# Nanobody variants against a bacterial DUF2288 domain-containing protein

Target sequence: MAEHPSSIYAKLNLDSGKLTWQEMQPHFARGAIVRVAPGLDLIEVATVMAADETRTLSRWLRDGQVGRATATEARDWHERDPLFWAVVVAPWVLVQEIPSSTEMNDPSRSSPPR

Starting nanobody (VHH): QVQLVESGGGLVQPGGSLRLSCAASGFIFWFYGMIWVRQAPGKGPEWIAYISFYNNTIRDDSTKGRFTISRDNAKNTLYLQMTSLKPEDTALYYCARLKFYDGEILYRGPGTQVTVSS

The site combines a hydrophobic patch, formed by target V34, M49, L57, L61, V89, P91 and W92, with polar target residues including R30, D52, T54 and R68. The starting nanobody meets it with I28, W30 and F31 from CDR1, F53 from CDR2, and a CDR3 stretch that includes R97, F100 and Y101. Numbering is sequential along each chain, not by an antibody scheme, and residues belong to the binder unless assigned to the target.

Structures and outcomes are computed, not measured: each change in binding reflects how a structure prediction model scores that variant's interface. Each mutant is compared with the parent, the best design so far, and its edits are kept only if it ranks higher.

## I28G + Y101R

This double mutant ranks lower than the starting design. In the parent, I28 rests against target S58 and L61, while Y101 contacts target L12 and A50 and makes a main-chain hydrogen bond with target A90. The mutant cannot be placed reliably, so lost hydrophobic packing in either loop is only a possible cause.

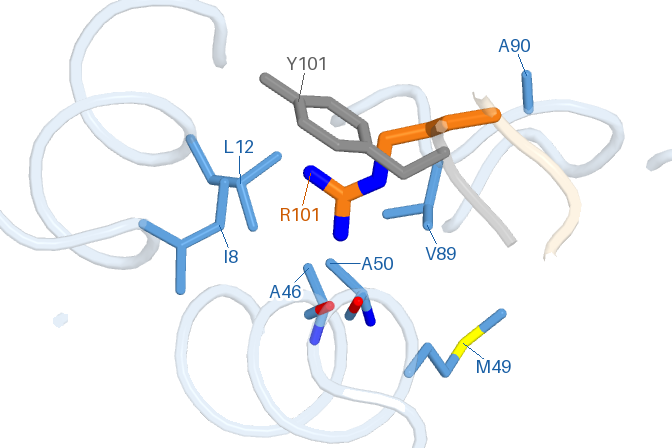
Y101R is overlaid on the parent's pose, with the old side chain gray, the new one orange, and target residues including L12, A50 and A90 blue. Throughout, dashed lines are the polar contacts of just the one model drawn; the text goes by what most predictions agree on, which may be fewer bonds.

## Y54D

With Y54D in CDR2, the nanobody ranks far higher and becomes the new parent. Tyrosine and aspartate both merely graze target R30, so direct contacts do not explain the gain. A negative charge near that arginine may help electrostatically, although no salt bridge appears.

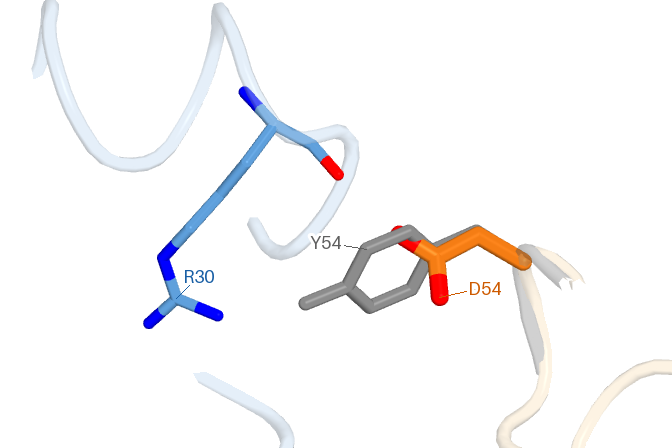
Y54D is shown beside target R30.

## R97N + Y101R

By the model, R97N + Y101R is less likely to bind. R97 forms a salt bridge with target D52 and a hydrogen bond to target T54, whereas the shorter, neutral asparagine makes no lasting contact. R101 keeps target A50 and trades packing on target L12 for a salt bridge with target E3. Elsewhere, the F100 backbone gains a hydrogen bond to target D52, and Y107 replaces V2 against target T54. The new interactions apparently fail to cover the losses.

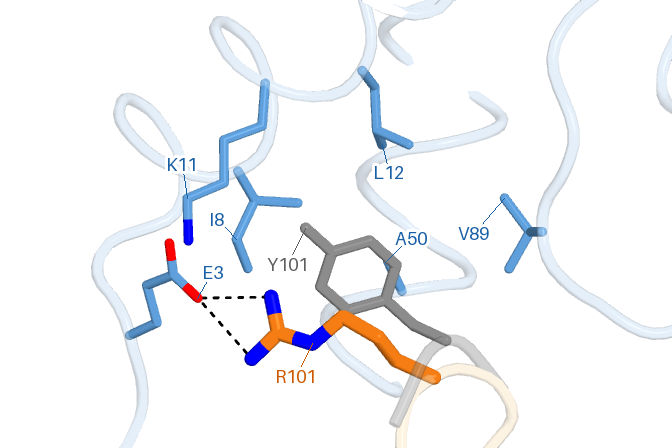
Y101R appears with target E3, L12 and A50.

## G26Y + R97L

Together, G26Y and R97L are far inferior by the score. G26 only brushes target T54 in the parent, and a tyrosine there might crowd the interface or strain CDR1. Leucine cannot reproduce the polar bonds from R97 to target D52 and T54. Without a dependable pose, either edit remains suspect.

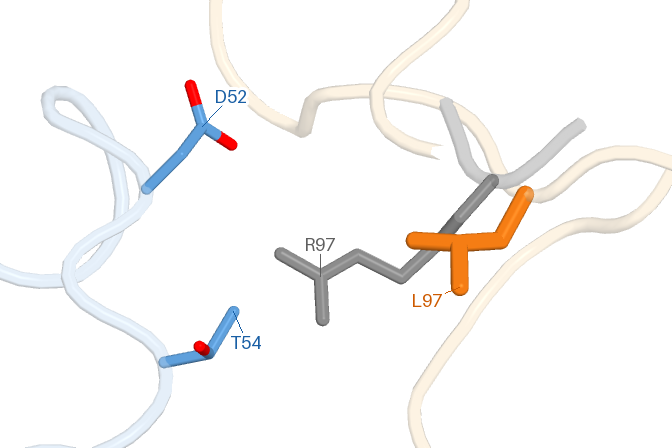
R97L is drawn with target D52 and T54.

## F100L

F100L ranks higher and is carried forward. The phenylalanine lies against target M49, V89, P91 and W92; leucine retains only target M49 and W92, and framework V2 leaves target T54. An aliphatic side chain seems to suit this hydrophobic surface, but the reduced contacts do not explain the improvement.

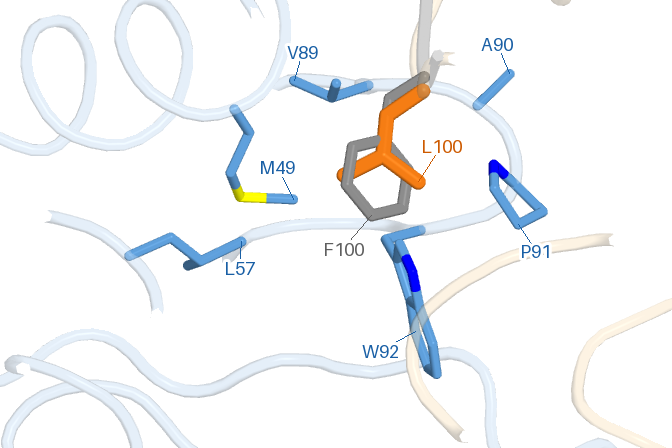
F100L is shown among target M49, V89, P91 and W92.

## R97G

R97G alone makes the nanobody much less likely to bind, by the model. Glycine removes the side chain that pairs with target D52, and the prediction no longer settles on a pose. The salt bridge probably anchors CDR3, though added backbone flexibility could also contribute.

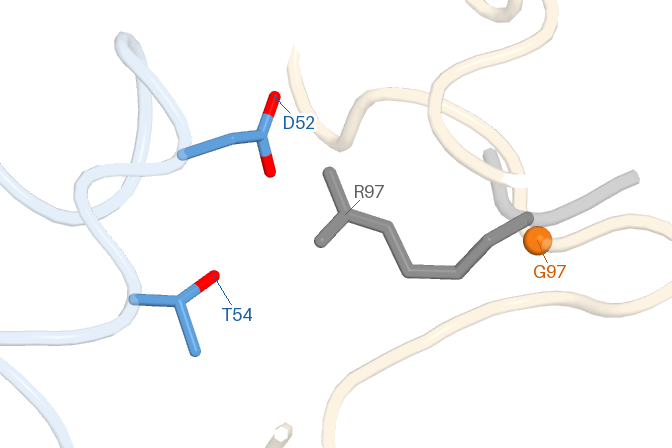
R97G appears beside target D52 and T54.

## F31Y

The F31Y mutant ranks far lower. F31 nestles among target V34, M49, L57, L61 and W92, with a backbone hydrogen bond to that tryptophan. The mutant's placement is uncertain, but this nonpolar pocket plausibly has neither room nor a hydrogen-bond partner for the extra hydroxyl.

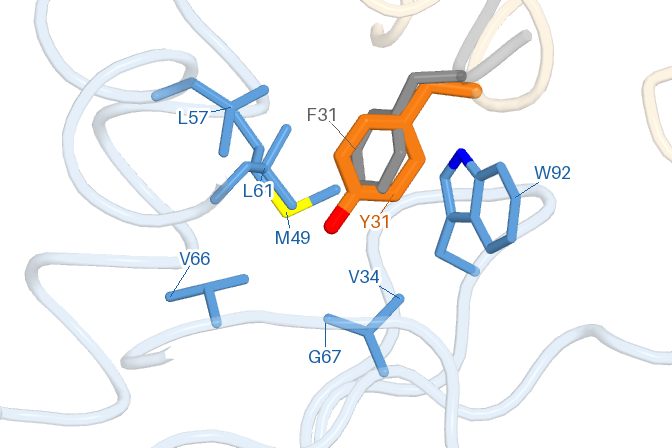
F31Y is drawn among target V34, M49, L57, L61 and W92.

## N56S + Y101G

N56S + Y101G is superior by the score, and both edits enter the parent. Position 56 in CDR2 has no persistent target contact with either side chain. G101 gives up the tyrosine's packing against target L12, A50 and V89 but preserves the main-chain hydrogen bond with target A90. The ring thus looks dispensable, and glycine may ease the backbone pairing, although the gain cannot be assigned to either edit.

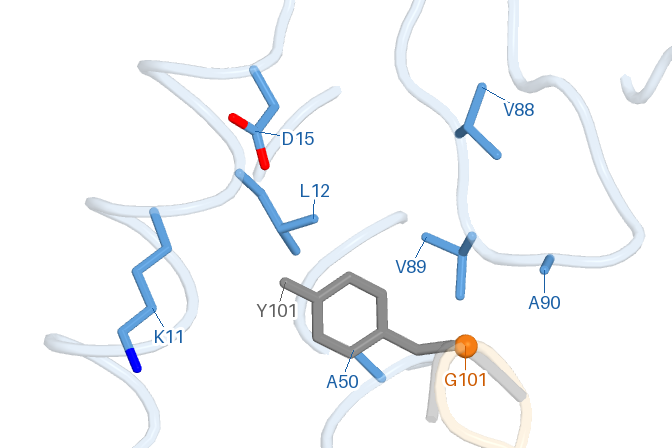
Y101G is shown with target L12, A50, V89 and A90.

## F27L + L100I

Combining F27L with L100I gives a mutant that ranks far lower. Position 27 loses its slight contact with target T54 and S58, and R97 loses its hydrogen bond to target T54. I100 still meets target M49 and W92 and adds target V89. F27 may support the loop conformation, or the β-branched isoleucine may nudge CDR3; this pair cannot distinguish the two.

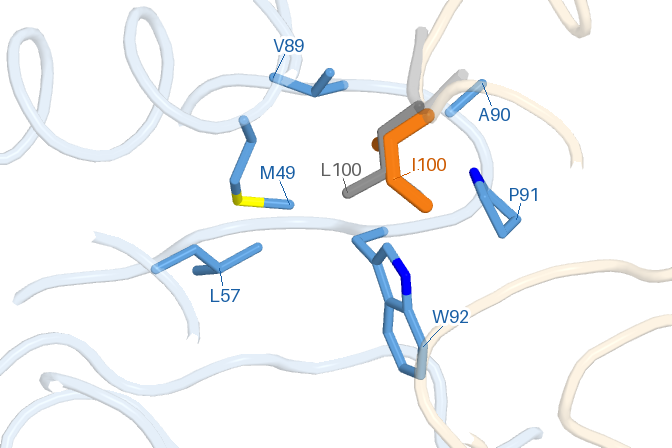
L100I appears with target M49, V89 and W92.

## F53V

F53V ranks about level with the parent and is not kept. The ring spans target G31, A32, R68, P91 and W92, while valine reaches only the last two. L100 also loses touch with target W92. A small hydrophobic residue seems sufficient at position 53.

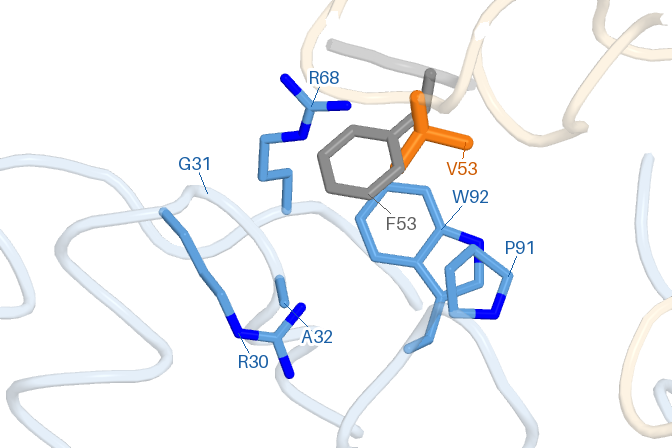
F53V is drawn with target G31, A32, R68, P91 and W92.

## D54K + R97Q

The model finds D54K + R97Q much less likely to bind and offers no trustworthy pose. Lysine puts a positive charge where D54 lies near target R30. Glutamine can donate hydrogen bonds but cannot replace the salt bridge from R97 to target D52. Both edits could weaken the charge match.

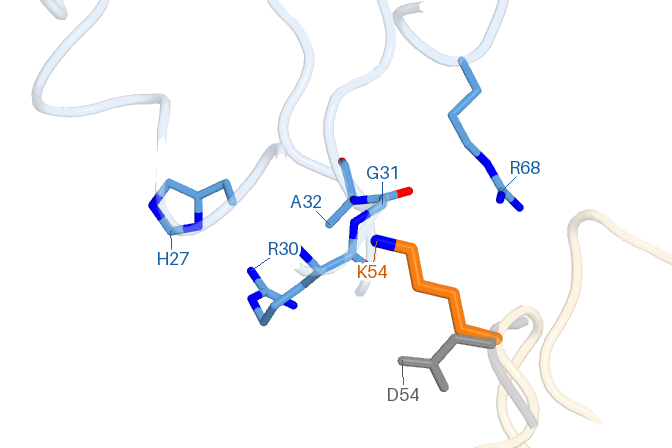
D54K is overlaid on the parent's pose near target H27, R30 and R68.

## W30Q + F53R

By the score, W30Q + F53R is far inferior. In the parent, both aromatic rings lean on target R68 and W92, and F53 also covers target G31, A32 and P91. No reliable complex emerges, but polar replacements would presumably sacrifice packing, and R53 might repel target R68.

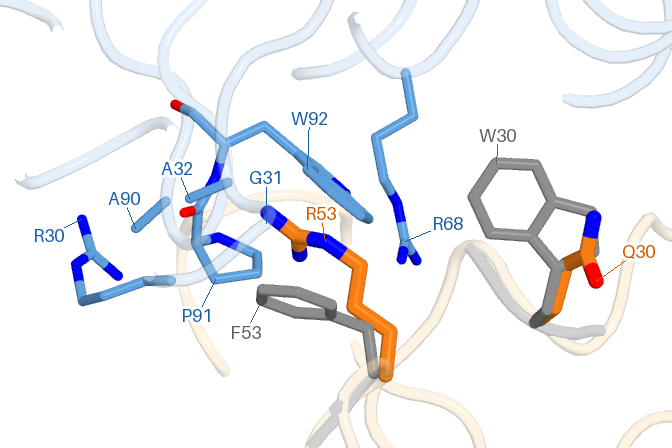
W30Q and F53R are overlaid on the parent's pose beside target R68, P91 and W92.

## Y32D

Y32D ranks far lower. Y32 only skims target D52, T54 and L57, yet replacing it leaves the binding mode unresolved. A carboxylate near target D52 could be repulsive, or the ring may help shape the binder's own loops.

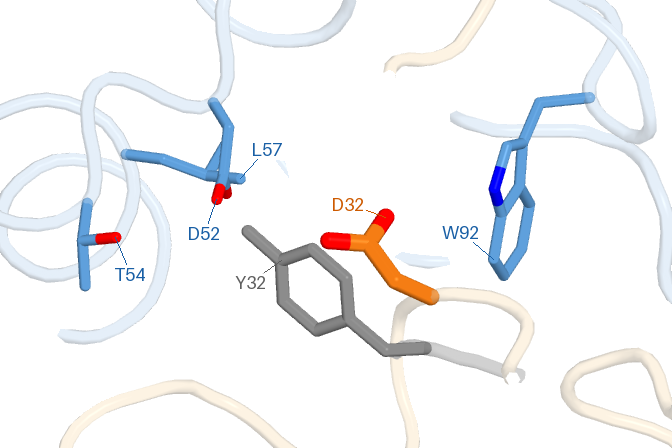
Y32D is shown with target D52, T54, L57 and W92.

## R97L + G101P

This pair is much less likely to bind, by the model, and has no well-defined pose. Leucine again removes the group that bonds to target D52 and T54. Proline restricts the backbone and lacks an amide hydrogen, which could disrupt the pairing of G101 with target A90. Its own cost is unknown, since losing R97 might suffice.

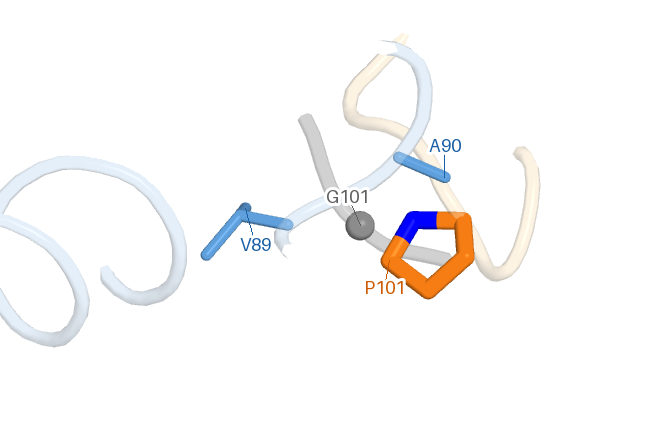
G101P is overlaid on the parent's pose next to target V89 and A90.

## Y32H + L100F

Y32H + L100F ranks lower than the parent. H32 stays marginally in touch with target D52 and L57 but loses target T54. F100 adds target L57 and V89 to the leucine's contacts with target M49 and W92. Broader packing is evidently not enough here, and either edit could be responsible for the decline.

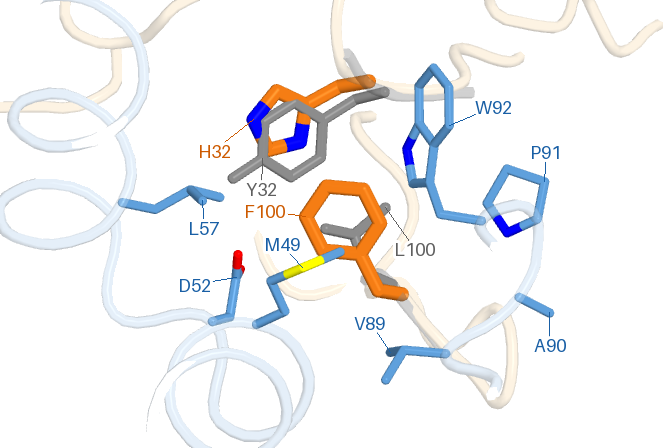
Y32H and L100F appear with target M49, D52, L57, V89 and W92.

## F31I + L100F

F31I + L100F is more likely to bind, by the model, and becomes the parent. I31 keeps target L61 and W92, including the backbone hydrogen bond, but relinquishes target V34, M49 and L57. F100 again extends beyond target M49 and W92 to target L57 and V89. Since leucine outranks phenylalanine at 100 in an earlier parent carrying F31, the two positions may share space, with a smaller residue at one suiting a larger one at the other. That remains an inference, as F31I is not tested alone.

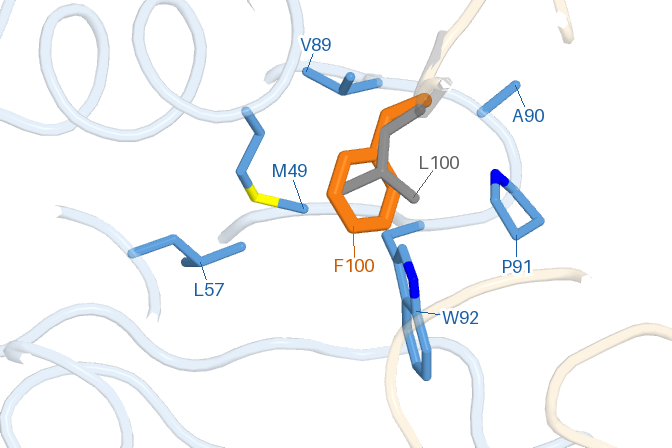
L100F is drawn among target M49, L57, V89 and W92.

## W30S

With W30S, the design is far inferior by the score. Tryptophan lies across target L61, R68 and W92, whereas serine scarcely reaches target R68. The binder shifts, separating I28 from target S58 and I31 from target L61. The large indole appears to seat much of CDR1.

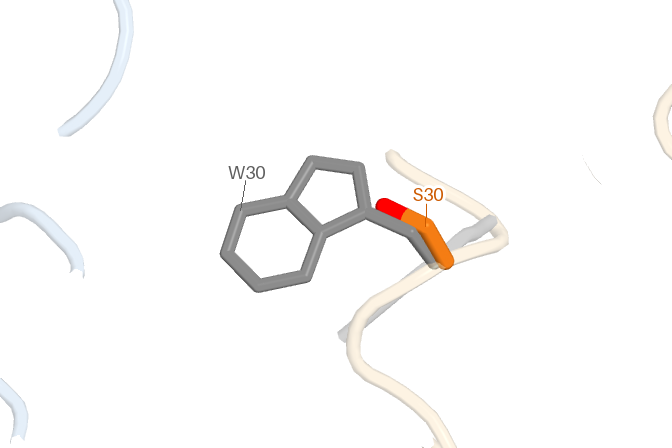
W30S is shown with the parent overlaid on the mutant's pose, and no target residue is near enough to draw.

## R97K + F100W

R97K + F100W ranks far lower, with no convincing placement on the target. Lysine retains the charge but may miss arginine's bonds to target D52 and T54. Tryptophan may be too bulky for the space F100 occupies against target M49, L57, V89 and W92.

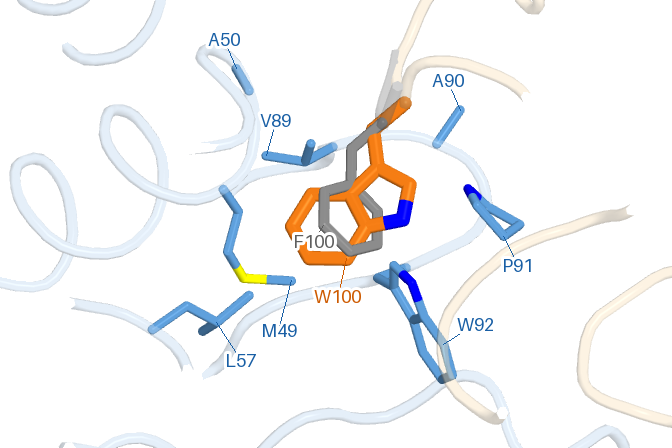
F100W appears among target M49, L57, V89 and W92.

## R97K

On its own, R97K also ranks far lower and yields no reliable pose, so the preceding result need not implicate F100W. Positive charge seems insufficient at 97. Engaging target D52 and T54 together probably takes the reach and hydrogen-bonding geometry of arginine's guanidinium group.

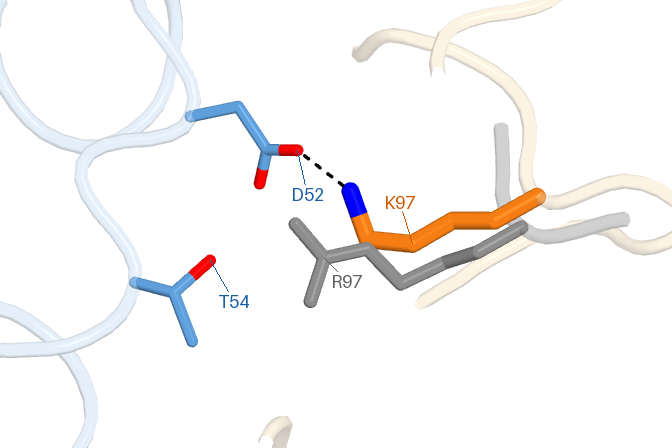
R97K is shown beside target D52 and T54.

## The final design and what the target favors

The best design is the F31I + L100F mutant, which ranks far higher than the start and has a confidently predicted interface. Because position 100 returns to phenylalanine, its net edits are F31I + Y54D + N56S + Y101G.

Final sequence: QVQLVESGGGLVQPGGSLRLSCAASGFIFWIYGMIWVRQAPGKGPEWIAYISFDNSTIRDDSTKGRFTISRDNAKNTLYLQMTSLKPEDTALYYCARLKFGDGEILYRGPGTQVTVSS

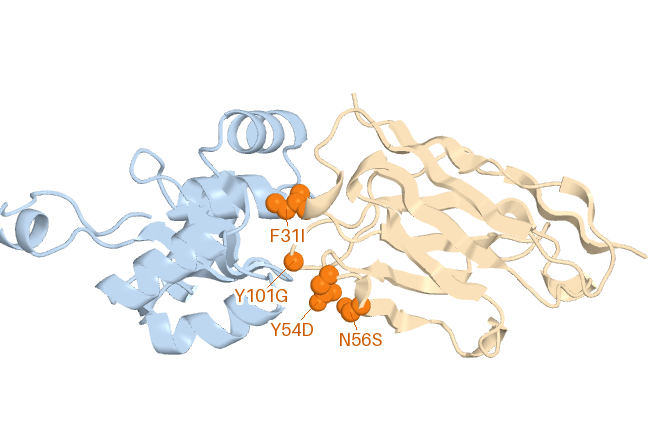
The final complex shows the target in pale blue and the binder in pale orange, with side chains that differ from the start as orange spheres.

The predictions favor hydrophobic coverage around target W92 beside a precise polar anchor, R97, on target D52 and T54. That coverage comes from a large aromatic at 30 and nonpolar residues at 31 and 100, best as I31 with F100, while I28 lies along the target helix bearing S58 and L61. Position 53 accepts phenylalanine or valine. Aspartate is favored at 54, near target R30, and glycine suffices at 101 for the backbone bond to target A90.

The predictions argue against replacing R97, even with lysine, and against serine at 30, tyrosine at 31 or aspartate at 32. Positive charges at 53 and 54 and proline at 101 also look risky, though that evidence comes only from paired edits.